# Exploring a nanobody interface with a colicin immunity protein

The surface our nanobody covers has two kinds of terrain: a stretch of helices, where hydrophobic side chains lie among polar and charged ones, and a neighboring loop rich in small and acidic residues. It belongs to a colicin immunity protein from Enterobacterales.

Here is the target: MSMKLIEIAQALLDSKLTADEYESQYLNVWRKERDDGTLRNDSNDVGYCAAELFSLADCYTSSPNRDGSDLDENELKIEVKKTLEKYNFLKKE

And here is the starting nanobody: QLQLVESGGGLVQAGGSMRLSCAASRNFRFTTLGWHRQAPGKQRELVAKIVVEAPMYADSVKGRFTISRDNTKNTVYLQMNSLKVEDTAVYYCAAVDSRNLREYWGQGTQVTVSS

Computed backbone of the complex, before any changes:
């Protein structure tokens, strides 16, 4: 796995991406890296962080039909920040 | 082989409480742990999940059910309070492995709520 996925999550927290842009770009890069063989999970912090960020992106929705099993934009940002902090990928500001 | 084993199901009166447990057969690292249910003639539906560290609930159970985990025991719990007859279903534990994002399922445990 590449730092590109981590950088997309950092851009969400820096307000350089909306949550919708984050979800789209994260999942697109994930699928591209899977398909071209760049996506390798070597059981390292980059790989674990990217898998957790993928699971968070998968739970996000902007739909008005959102229920309690989905994340909204604010909840997504909170969880992304916690995940980046856990793996020491949170940028200093 | 990773196995998820549910326990704690059974018969309970409406208004009562029950706690389900799901134990993993060994230490695996999960991004998601959850409970789903399937009532007769219905599709399997999500009840509650923990995604990374965030607990989430279907609207139908919010305020009545609580999901929790004990990392020292590799166990996830579902505390079910104020049970209703419509909560009657087979309850399934599910987990998503952090390494490969594969989903693993338990065998299910029957919960029957009598009026």
């Amino acid at each position: 796995m590449s730092m590109k996925l981590i950088e997309i999550a950092q851009a969400l927290l820096d307000s350089k991406l909306t949550a919708d842009e984050y979800e789209s770009q994260y999942l697109n890069v994930w699928r591209k890296e899977r398909d071209d063989g760049t996506l390798r999970n070597d059981s390292n912090d980059v790989g674990y962080c990217a898998a957790e960020l993928f699971s968070l992106a998968d739970c996000y929705t902007s739909s008005p039909n959102r229920d309690g099993s989905d994340l909204d934009e604010n909840e997504l940002k909170i969880e992304v920040k916690k995940t980046l902090e856990k793996y020491n990928f949170l940028k200093k500001e | 082989q990773l196995q998820l084993v549910e326990s704690g199901g059974g018969l309970v009166q409406a208004g009562g409480s029950m706690r389900l447990s799901c134990a993993a057969s060994r230490n695996f690292r999960f991004t998601t742990l959850g409970w789903h249910r399937q009532a007769p003639g219905k599709q399997r539906e999500l009840v509650a999940k923990i995604v990374v560290e965030a607990p989430m609930y279907a609207d139908s159970v919010k305020g009545r059910f609580t999901i929790s985990r004990d990392n020292t025991k590799n166990t996830v719990y579902l505390q079910m309070n104020s049970l209703k007859v419509e909560d009657t279903a087979v309850y399934y534990c599910a987990a998503v492995d952090s390494r490969n994002l594969r989903e693993y399922w338990g065998q299910g445990t029957q919960v029957t709520v009598s009026s």

All the structures and binding effects we will discuss are computed, and none has been measured. Numbering runs sequentially along each chain, without any antibody scheme.

At the start, the binder's CDR1 lies across target Tyr48, Ala51 and Glu52. CDR2 runs from the helices to the target loop around Ser69, and CDR3 reaches target Trp30 and Phe54. Each trial alters the best design so far, which we call the parent sequence, and is compared with it. Substitutions are always in the binder.

## Trial 1: Val52→Met

We begin in CDR2 with Val52→Met, and predicted affinity decreases. The valine rests against target Glu52 and Leu56. With methionine, the binder cannot be placed reliably, so we can only infer that a longer, more flexible chain fits this helical surface less well. Valine stays.

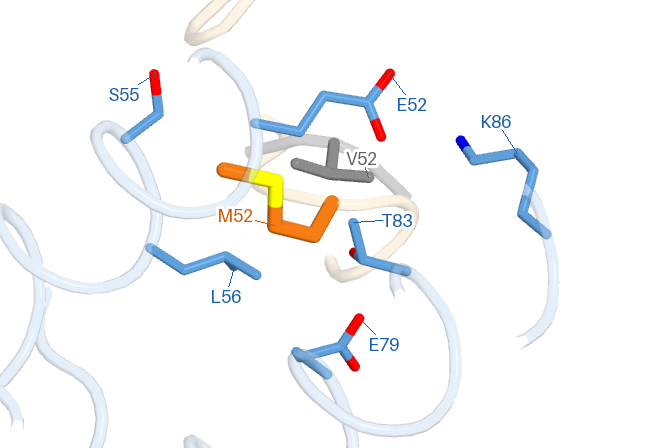
Val52→Met is overlaid on the parent's pose near target Glu52, Leu56 and Thr83, with the old side chain gray, the new one orange and target residues blue. These views use one predicted model apiece and draw its polar contacts as dashes; a bond that most other predictions lack is treated as absent in the text.

## Trial 2: Arg29→Val and Ser98→Leu

Pairing Arg29→Val in CDR1 with Ser98→Leu in CDR3 leaves predicted affinity about the same. Arg29 lies against target Tyr48 and Tyr87, hydrogen-bonds to the latter and forms a salt bridge with target Glu52. Valine makes no lasting contact, and binder Thr31 also loses its packing against Glu52. At position 98, leucine touches target Tyr48 as serine did. Its larger hydrophobic surface might offset the losses, but we cannot separate the two effects. Neither substitution is kept.

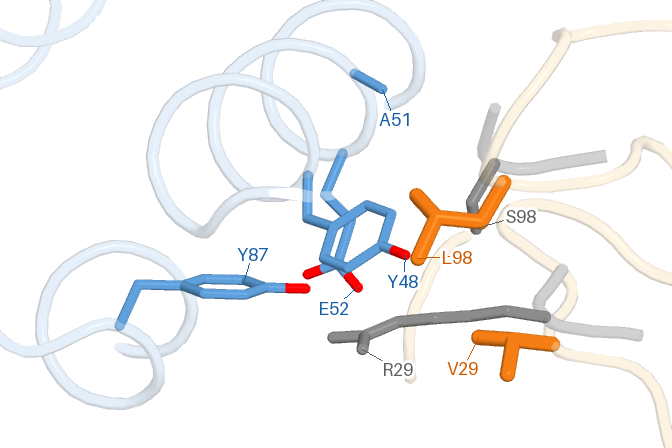
Arg29→Val and Ser98→Leu appear with target Tyr48, Ala51, Glu52 and Tyr87.

## Trial 3: Thr31→Asp

With Thr31→Asp in CDR1, predicted affinity is much lower. Threonine hydrogen-bonds to target Ser55 while nestling against Ala51 and Glu52. We have no trustworthy structure for the variant, but aspartate would bring a negative charge beside that glutamate, making repulsion a plausible cause. We keep threonine.

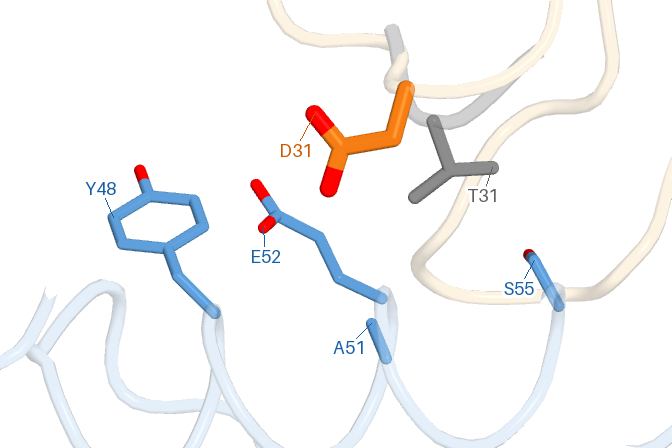
Thr31→Asp is superimposed on the parent's pose beside target Ala51, Glu52 and Ser55.

## Trial 4: Val52→Asn and Tyr57→Phe

The CDR2 pair Val52→Asn and Tyr57→Phe scores below the parent sequence and is set aside. Its placement on the target is uncertain. Tyr57 holds target Gly68 and Ser69 through backbone hydrogen bonds, which phenylalanine could in principle retain. Asparagine, however, puts a polar amide where valine meets target Leu56. That makes it the likelier culprit, although this trial does not isolate it.

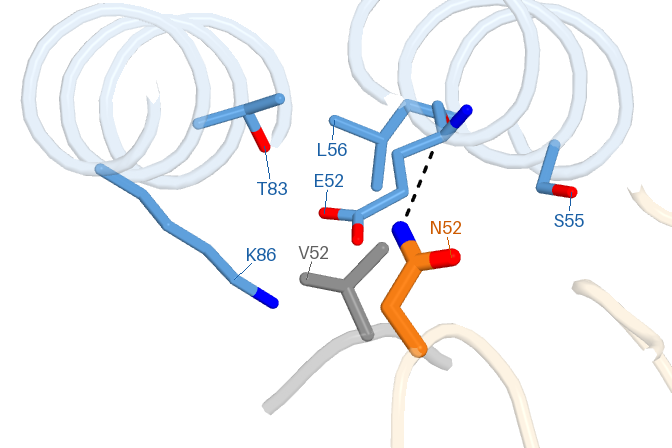
Val52→Asn is shown among target Glu52, Ser55, Leu56, Thr83 and Lys86.

## Trial 5: Lys49→Tyr

Lys49→Tyr, in CDR2, is expected to hurt binding badly. The lysine reaches the target loop, touching Ser69 and donating a hydrogen bond to its backbone. No dependable binding geometry emerges with tyrosine. Perhaps a rigid ring cannot follow the path of the slender lysine chain. The parent sequence stands.

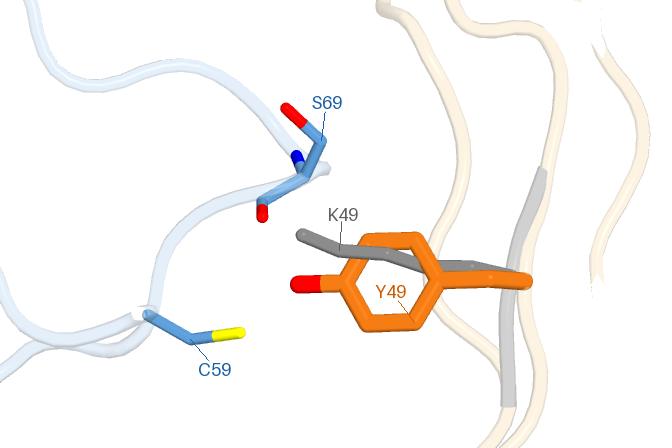
Lys49→Tyr is laid over the parent's pose next to target Cys59 and Ser69.

## Trial 6: Lys49→Gln

At the same position, Lys49→Gln lowers predicted affinity. Glutamine is flexible and could donate a hydrogen bond to target Ser69, yet this complex is also poorly defined. Both replacements remove a positive charge near an acidic target loop, so the charge may matter along with the reach. Lysine remains.

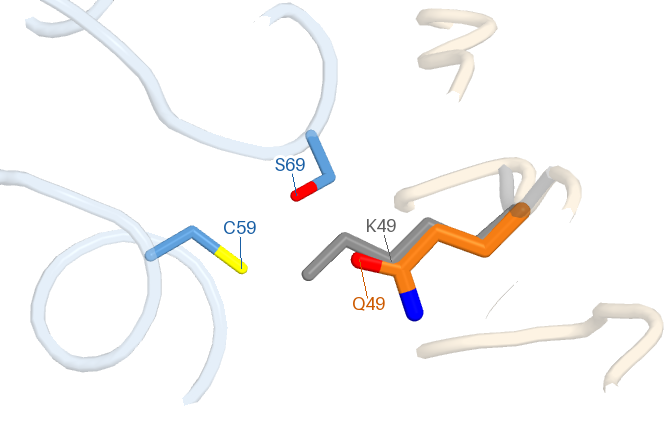
Target Cys59 and Ser69 accompany Lys49→Gln, overlaid on the parent's pose.

## Trial 7: Thr32→Leu and Leu101→Ile

When Thr32→Leu in CDR1 is combined with Leu101→Ile in CDR3, predicted affinity decreases. In the parent sequence, Thr32 only grazes target Ser55, while Leu101 leans on the rings of target Trp30 and Phe54. Extra bulk at 32 could crowd the interface, and shifting the branch at 101 could alter the fit. Without a reliable structure, we cannot choose between them here. Both are dropped.

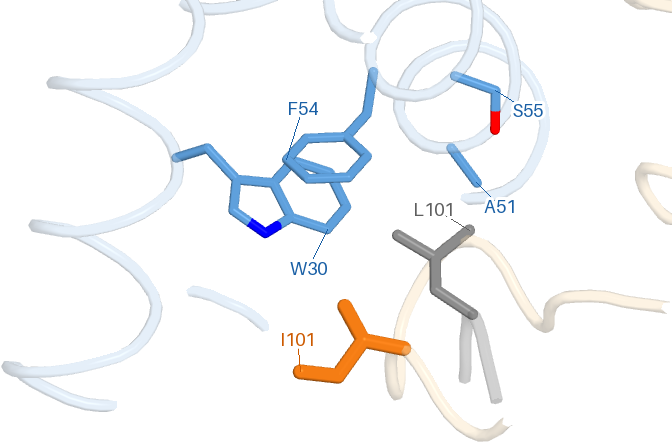
Leu101→Ile is superimposed on the parent's pose with target Trp30, Ala51, Phe54 and Ser55.

## Trial 8: Glu53→Asp and Tyr57→Leu

Predicted affinity is lower with Glu53→Asp and Tyr57→Leu, both in CDR2. Glu53 forms a salt bridge with target Lys86, and aspartate offers the same charge with less reach. Leucine might unsettle the stretch of backbone that bonds to target Gly68 and Ser69. The variant's own contacts are uncertain, so neither idea is established, and we retain the parent sequence.

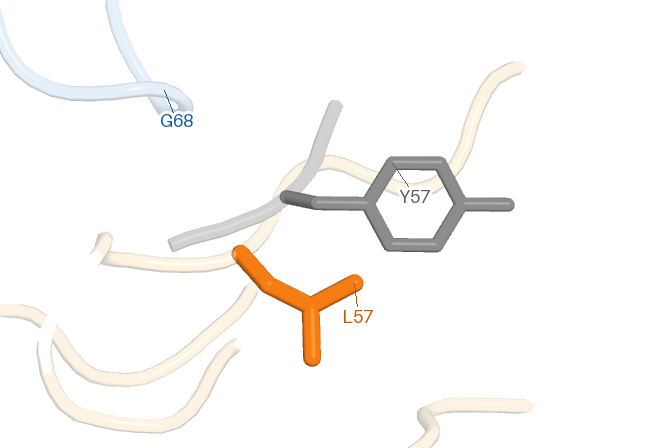
Tyr57→Leu is drawn beside target Gly68.

## Trial 9: Met56→Leu

With Met56→Leu in CDR2, predicted affinity increases greatly. Methionine sits against Ser69 and Leu71 of the target loop, and leucine keeps both partners. Nearby, binder Glu53 gains a salt bridge to target Lys82.

Why might such a conservative change do so much? Leucine is more compact and has less flexibility to lose on binding. It may seat CDR2 more snugly, letting the glutamate reach Lys82 as well as Lys86. This variant becomes the parent sequence.

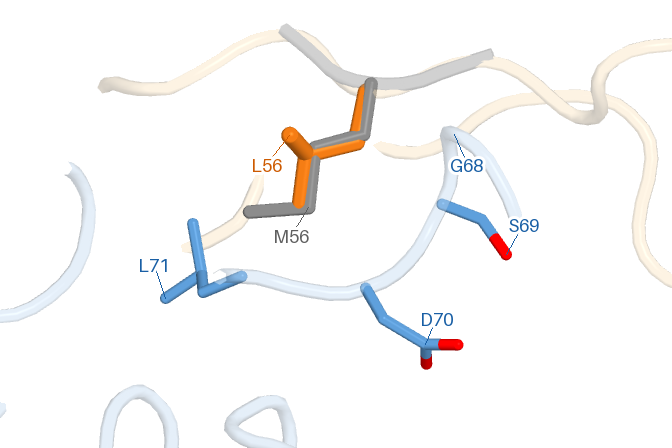
Met56→Leu appears against target Gly68, Ser69, Asp70 and Leu71.

## Trial 10: Asp97→Val

Asp97→Val, in CDR3, is expected to help binding. Neither residue makes a persistent contact with the target, and neighboring binder Ser98 loosens its contact with target Tyr48, so the contacts do not explain the gain. Valine may influence the shape of CDR3, or shedding a negative charge may suit this acidic target. We carry Val97 forward alongside binder Leu56.

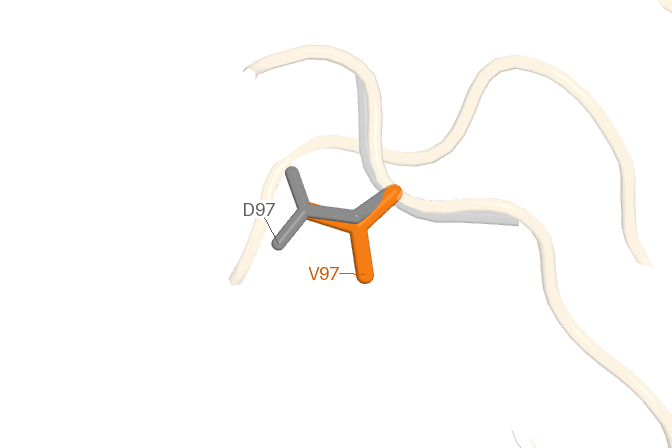
Asp97→Val is shown with no target residue close enough to draw.

## Trial 11: Thr31→Val and Val52→Glu

Together, Thr31→Val and Val52→Glu score far below the parent sequence, and neither is adopted. There is no convincing model of this complex, but chemistry suggests two costs. Valine at 31 lacks the hydroxyl that bonds to target Ser55. Glutamate at binder position 52 would press a charge against hydrophobic target Leu56 and the target's own negatively charged Glu52.

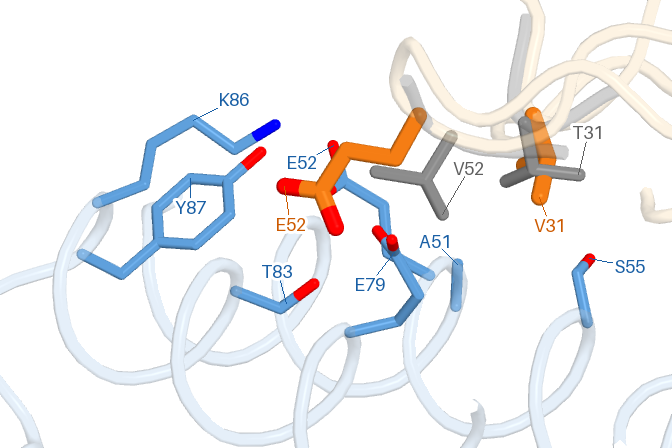
Thr31→Val and Val52→Glu are overlaid on the parent's pose near target Ala51, Glu52, Ser55 and Lys86.

## Trial 12: Arg29→Ile

Arg29→Ile sharply decreases predicted affinity. Isoleucine cannot reproduce arginine's salt bridge to target Glu52 or its hydrogen bond to target Tyr87, and the binder's position becomes uncertain. But remember that valine gave up those same bonds in trial 2 at no net cost. Leu98 may have compensated there, or the earlier background may have been more forgiving. We keep arginine, noting that its value seems to depend on context.

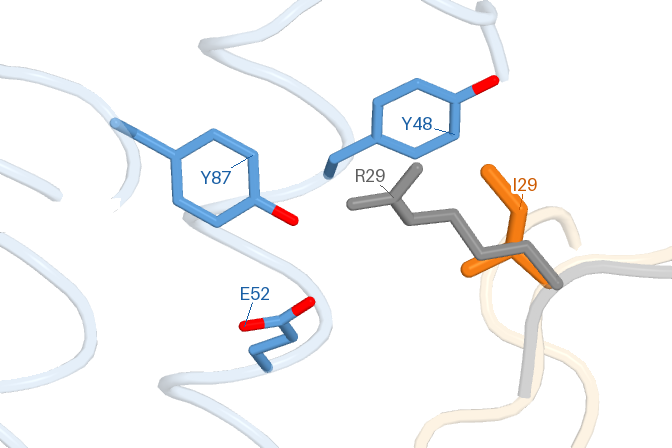
Arg29→Ile is laid over the parent's pose beside target Tyr48, Glu52 and Tyr87.

## Trial 13: Val52→Thr and Leu101→Ile

For Val52→Thr with Leu101→Ile, predicted affinity is much lower. Again we must reason from the parent's contacts, as the variant has no well-defined placement. Threonine resembles valine in shape but brings a hydroxyl toward target Leu56, where shedding its water could be costly. Isoleucine still offers hydrocarbon to target Trp30 and Phe54. Either could contribute to the loss, and the pair is discarded.

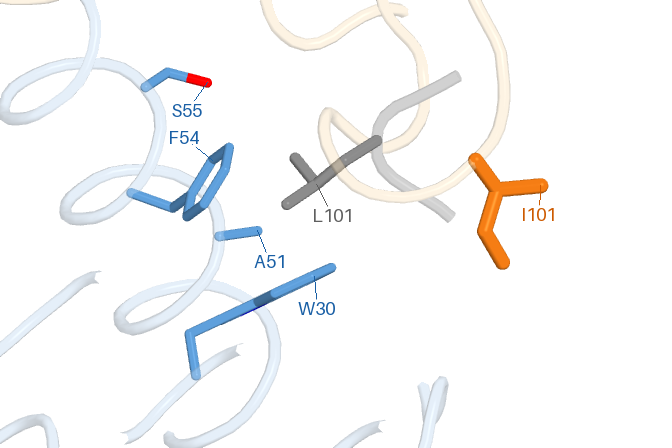
Target Trp30, Ala51, Phe54 and Ser55 surround Leu101→Ile, superimposed on the parent's pose.

## Trial 14: Ser98→Thr

Ser98→Thr scores about level with the parent sequence. By now the serine only brushes target Tyr48 and Ala51. Threonine, with its extra methyl group, settles against Tyr48, so here a firmer contact brings no clear predicted benefit. Serine stays.

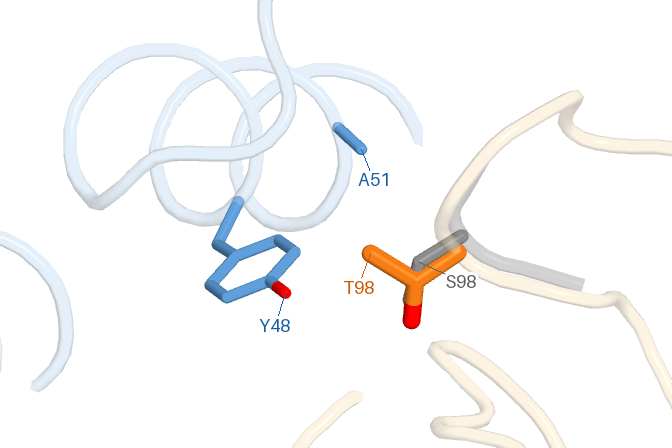
Ser98→Thr is drawn with target Tyr48 and Ala51.

## Trial 15: Thr31→Val

On its own, Thr31→Val is expected to hurt binding. Valine still fits against target Ala51 and Glu52 and touches Ser55, but the hydrogen bond to that serine is gone. Because the two side chains are so alike in size and shape, this is our cleanest evidence that the hydroxyl matters. Threonine is retained.

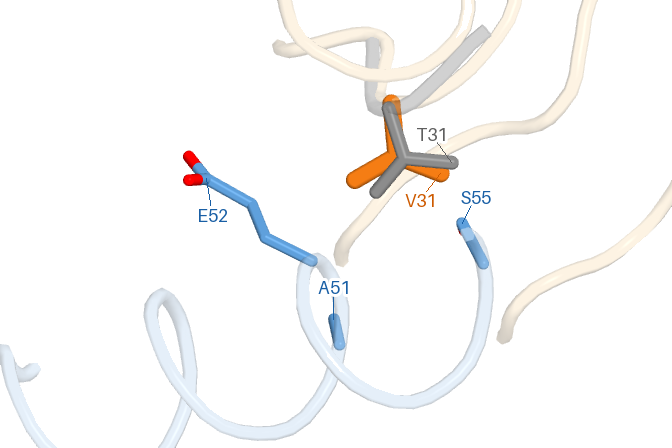
Thr31→Val appears beside target Ala51, Glu52 and Ser55.

## Trial 16: Arg29→Phe and Tyr57→Leu

Predicted affinity decreases steeply with Arg29→Phe and Tyr57→Leu. Phenylalanine could conceivably lie against target Tyr48, but it cannot replace arginine's polar bonds to target Glu52 and Tyr87. Leucine at 57, beside the target loop, was also part of the loss in trial 8. The modelled complex is too uncertain to divide the blame, and the parent sequence is unchanged.

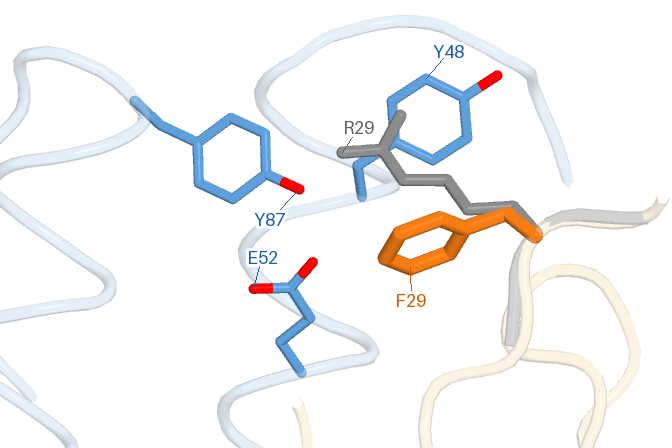
Arg29→Phe is overlaid on the parent's pose among target Tyr48, Glu52 and Tyr87.

## Trial 17: Tyr57→Arg and Leu101→Ile

The combination of Tyr57→Arg and Leu101→Ile scores above the parent sequence. Arginine preserves the backbone hydrogen bonds to target Gly68 and Ser69, and isoleucine covers target Trp30, Ala51 and Phe54 as leucine did. The new contacts come from binder Arg99, which hydrogen-bonds to target Asn44 and the backbone of target Asp42, and lies against target Gly47.

Isoleucine branches closer to the backbone and may nudge CDR3 into this arrangement, while Arg57 may complement the acidic target loop. Both substitutions enter the parent sequence.

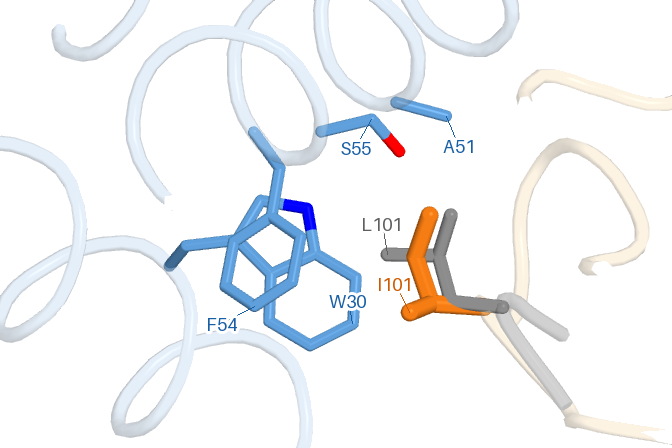
Leu101→Ile is shown facing target Trp30, Ala51, Phe54 and Ser55.

## Trial 18: Ile101→Leu

Now Ile101→Leu restores the original residue while Arg57 remains, and predicted affinity is far lower. Isoleucine sat on target Trp30, Ala51 and Phe54, whereas the leucine variant cannot be positioned with any certainty. So isoleucine matters in this background, and Arg57 alone does not account for the previous gain. This hints that the partner substitutions drove the losses in trials 7 and 13, though those backgrounds differed. We keep Ile101.

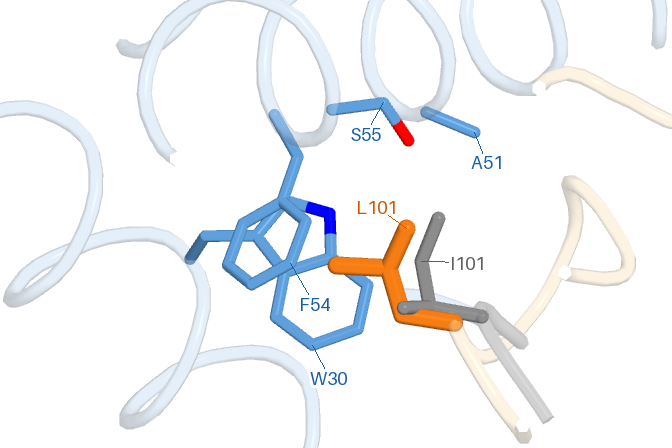
Ile101→Leu is laid over the parent's pose near target Trp30, Ala51 and Phe54.

## Trial 19: Glu53→Asp

With Glu53→Asp, predicted affinity is essentially unchanged. Glutamate pairs with target Lys82 and Lys86, while the shorter aspartate reaches only Lys86. The Lys82 bridge therefore looks dispensable here, which cautions us against crediting it for the gain in trial 9. The result also shifts suspicion in trial 8 toward Tyr57→Leu. Glutamate stays.

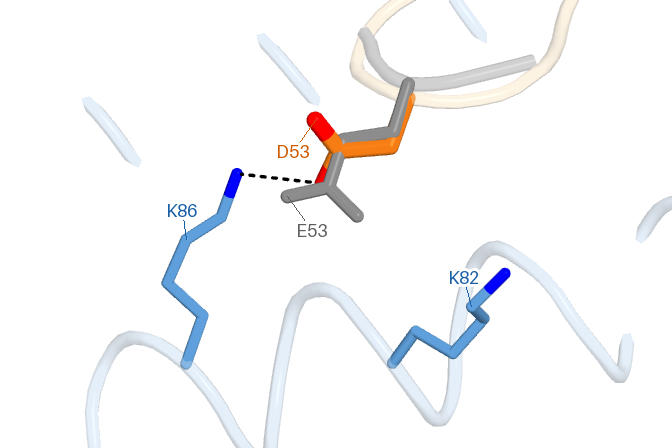
Glu53→Asp is drawn with target Lys82 and Lys86.

## Met56→Leu, Tyr57→Arg, Asp97→Val and Leu101→Ile together

The best design overall comes from trial 17 and carries these four substitutions. Its predicted affinity is far higher than that of the starting nanobody, and its interface is modelled with confidence.

Here is its sequence: QLQLVESGGGLVQAGGSMRLSCAASRNFRFTTLGWHRQAPGKQRELVAKIVVEAPLRADSVKGRFTISRDNTKNTVYLQMNSLKVEDTAVYYCAAVVSRNIREYWGQGTQVTVSS

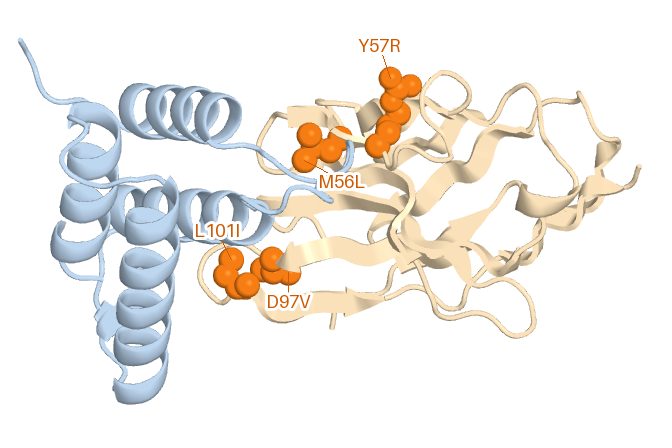
The whole final complex has the target in pale blue and the binder in pale orange, with side chains that differ from the start as orange spheres.

So what does this target want from a binder? On the helices, the predictions favor compact, branched side chains: binder Ile101 against target Trp30, Ala51 and Phe54, binder Val52 against target Leu56, and binder Thr31 offering its hydroxyl to target Ser55. Binder Val51 and Arg99 also contribute contacts, though neither was varied.

At the target loop, they favor leucine at binder position 56 and backbone hydrogen bonds from position 57, where arginine works in company with Ile101. Lysine is preferred at binder position 49, which in the final model rests on target Cys59. Elsewhere, they favor binder Arg29 beside target Tyr48 and Tyr87, accept either acidic residue at 53 facing target Lys86, and prefer valine to aspartate at 97, away from direct contact.

The predictions argue against an acid or a missing hydroxyl at binder position 31, longer or more polar side chains at 52, replacing the lysine at 49 and, in most settings tried, a hydrophobic residue at 29. Where a hydrophobic contact already exists, they favor refining its shape, since even moving one methyl group can greatly change predicted affinity.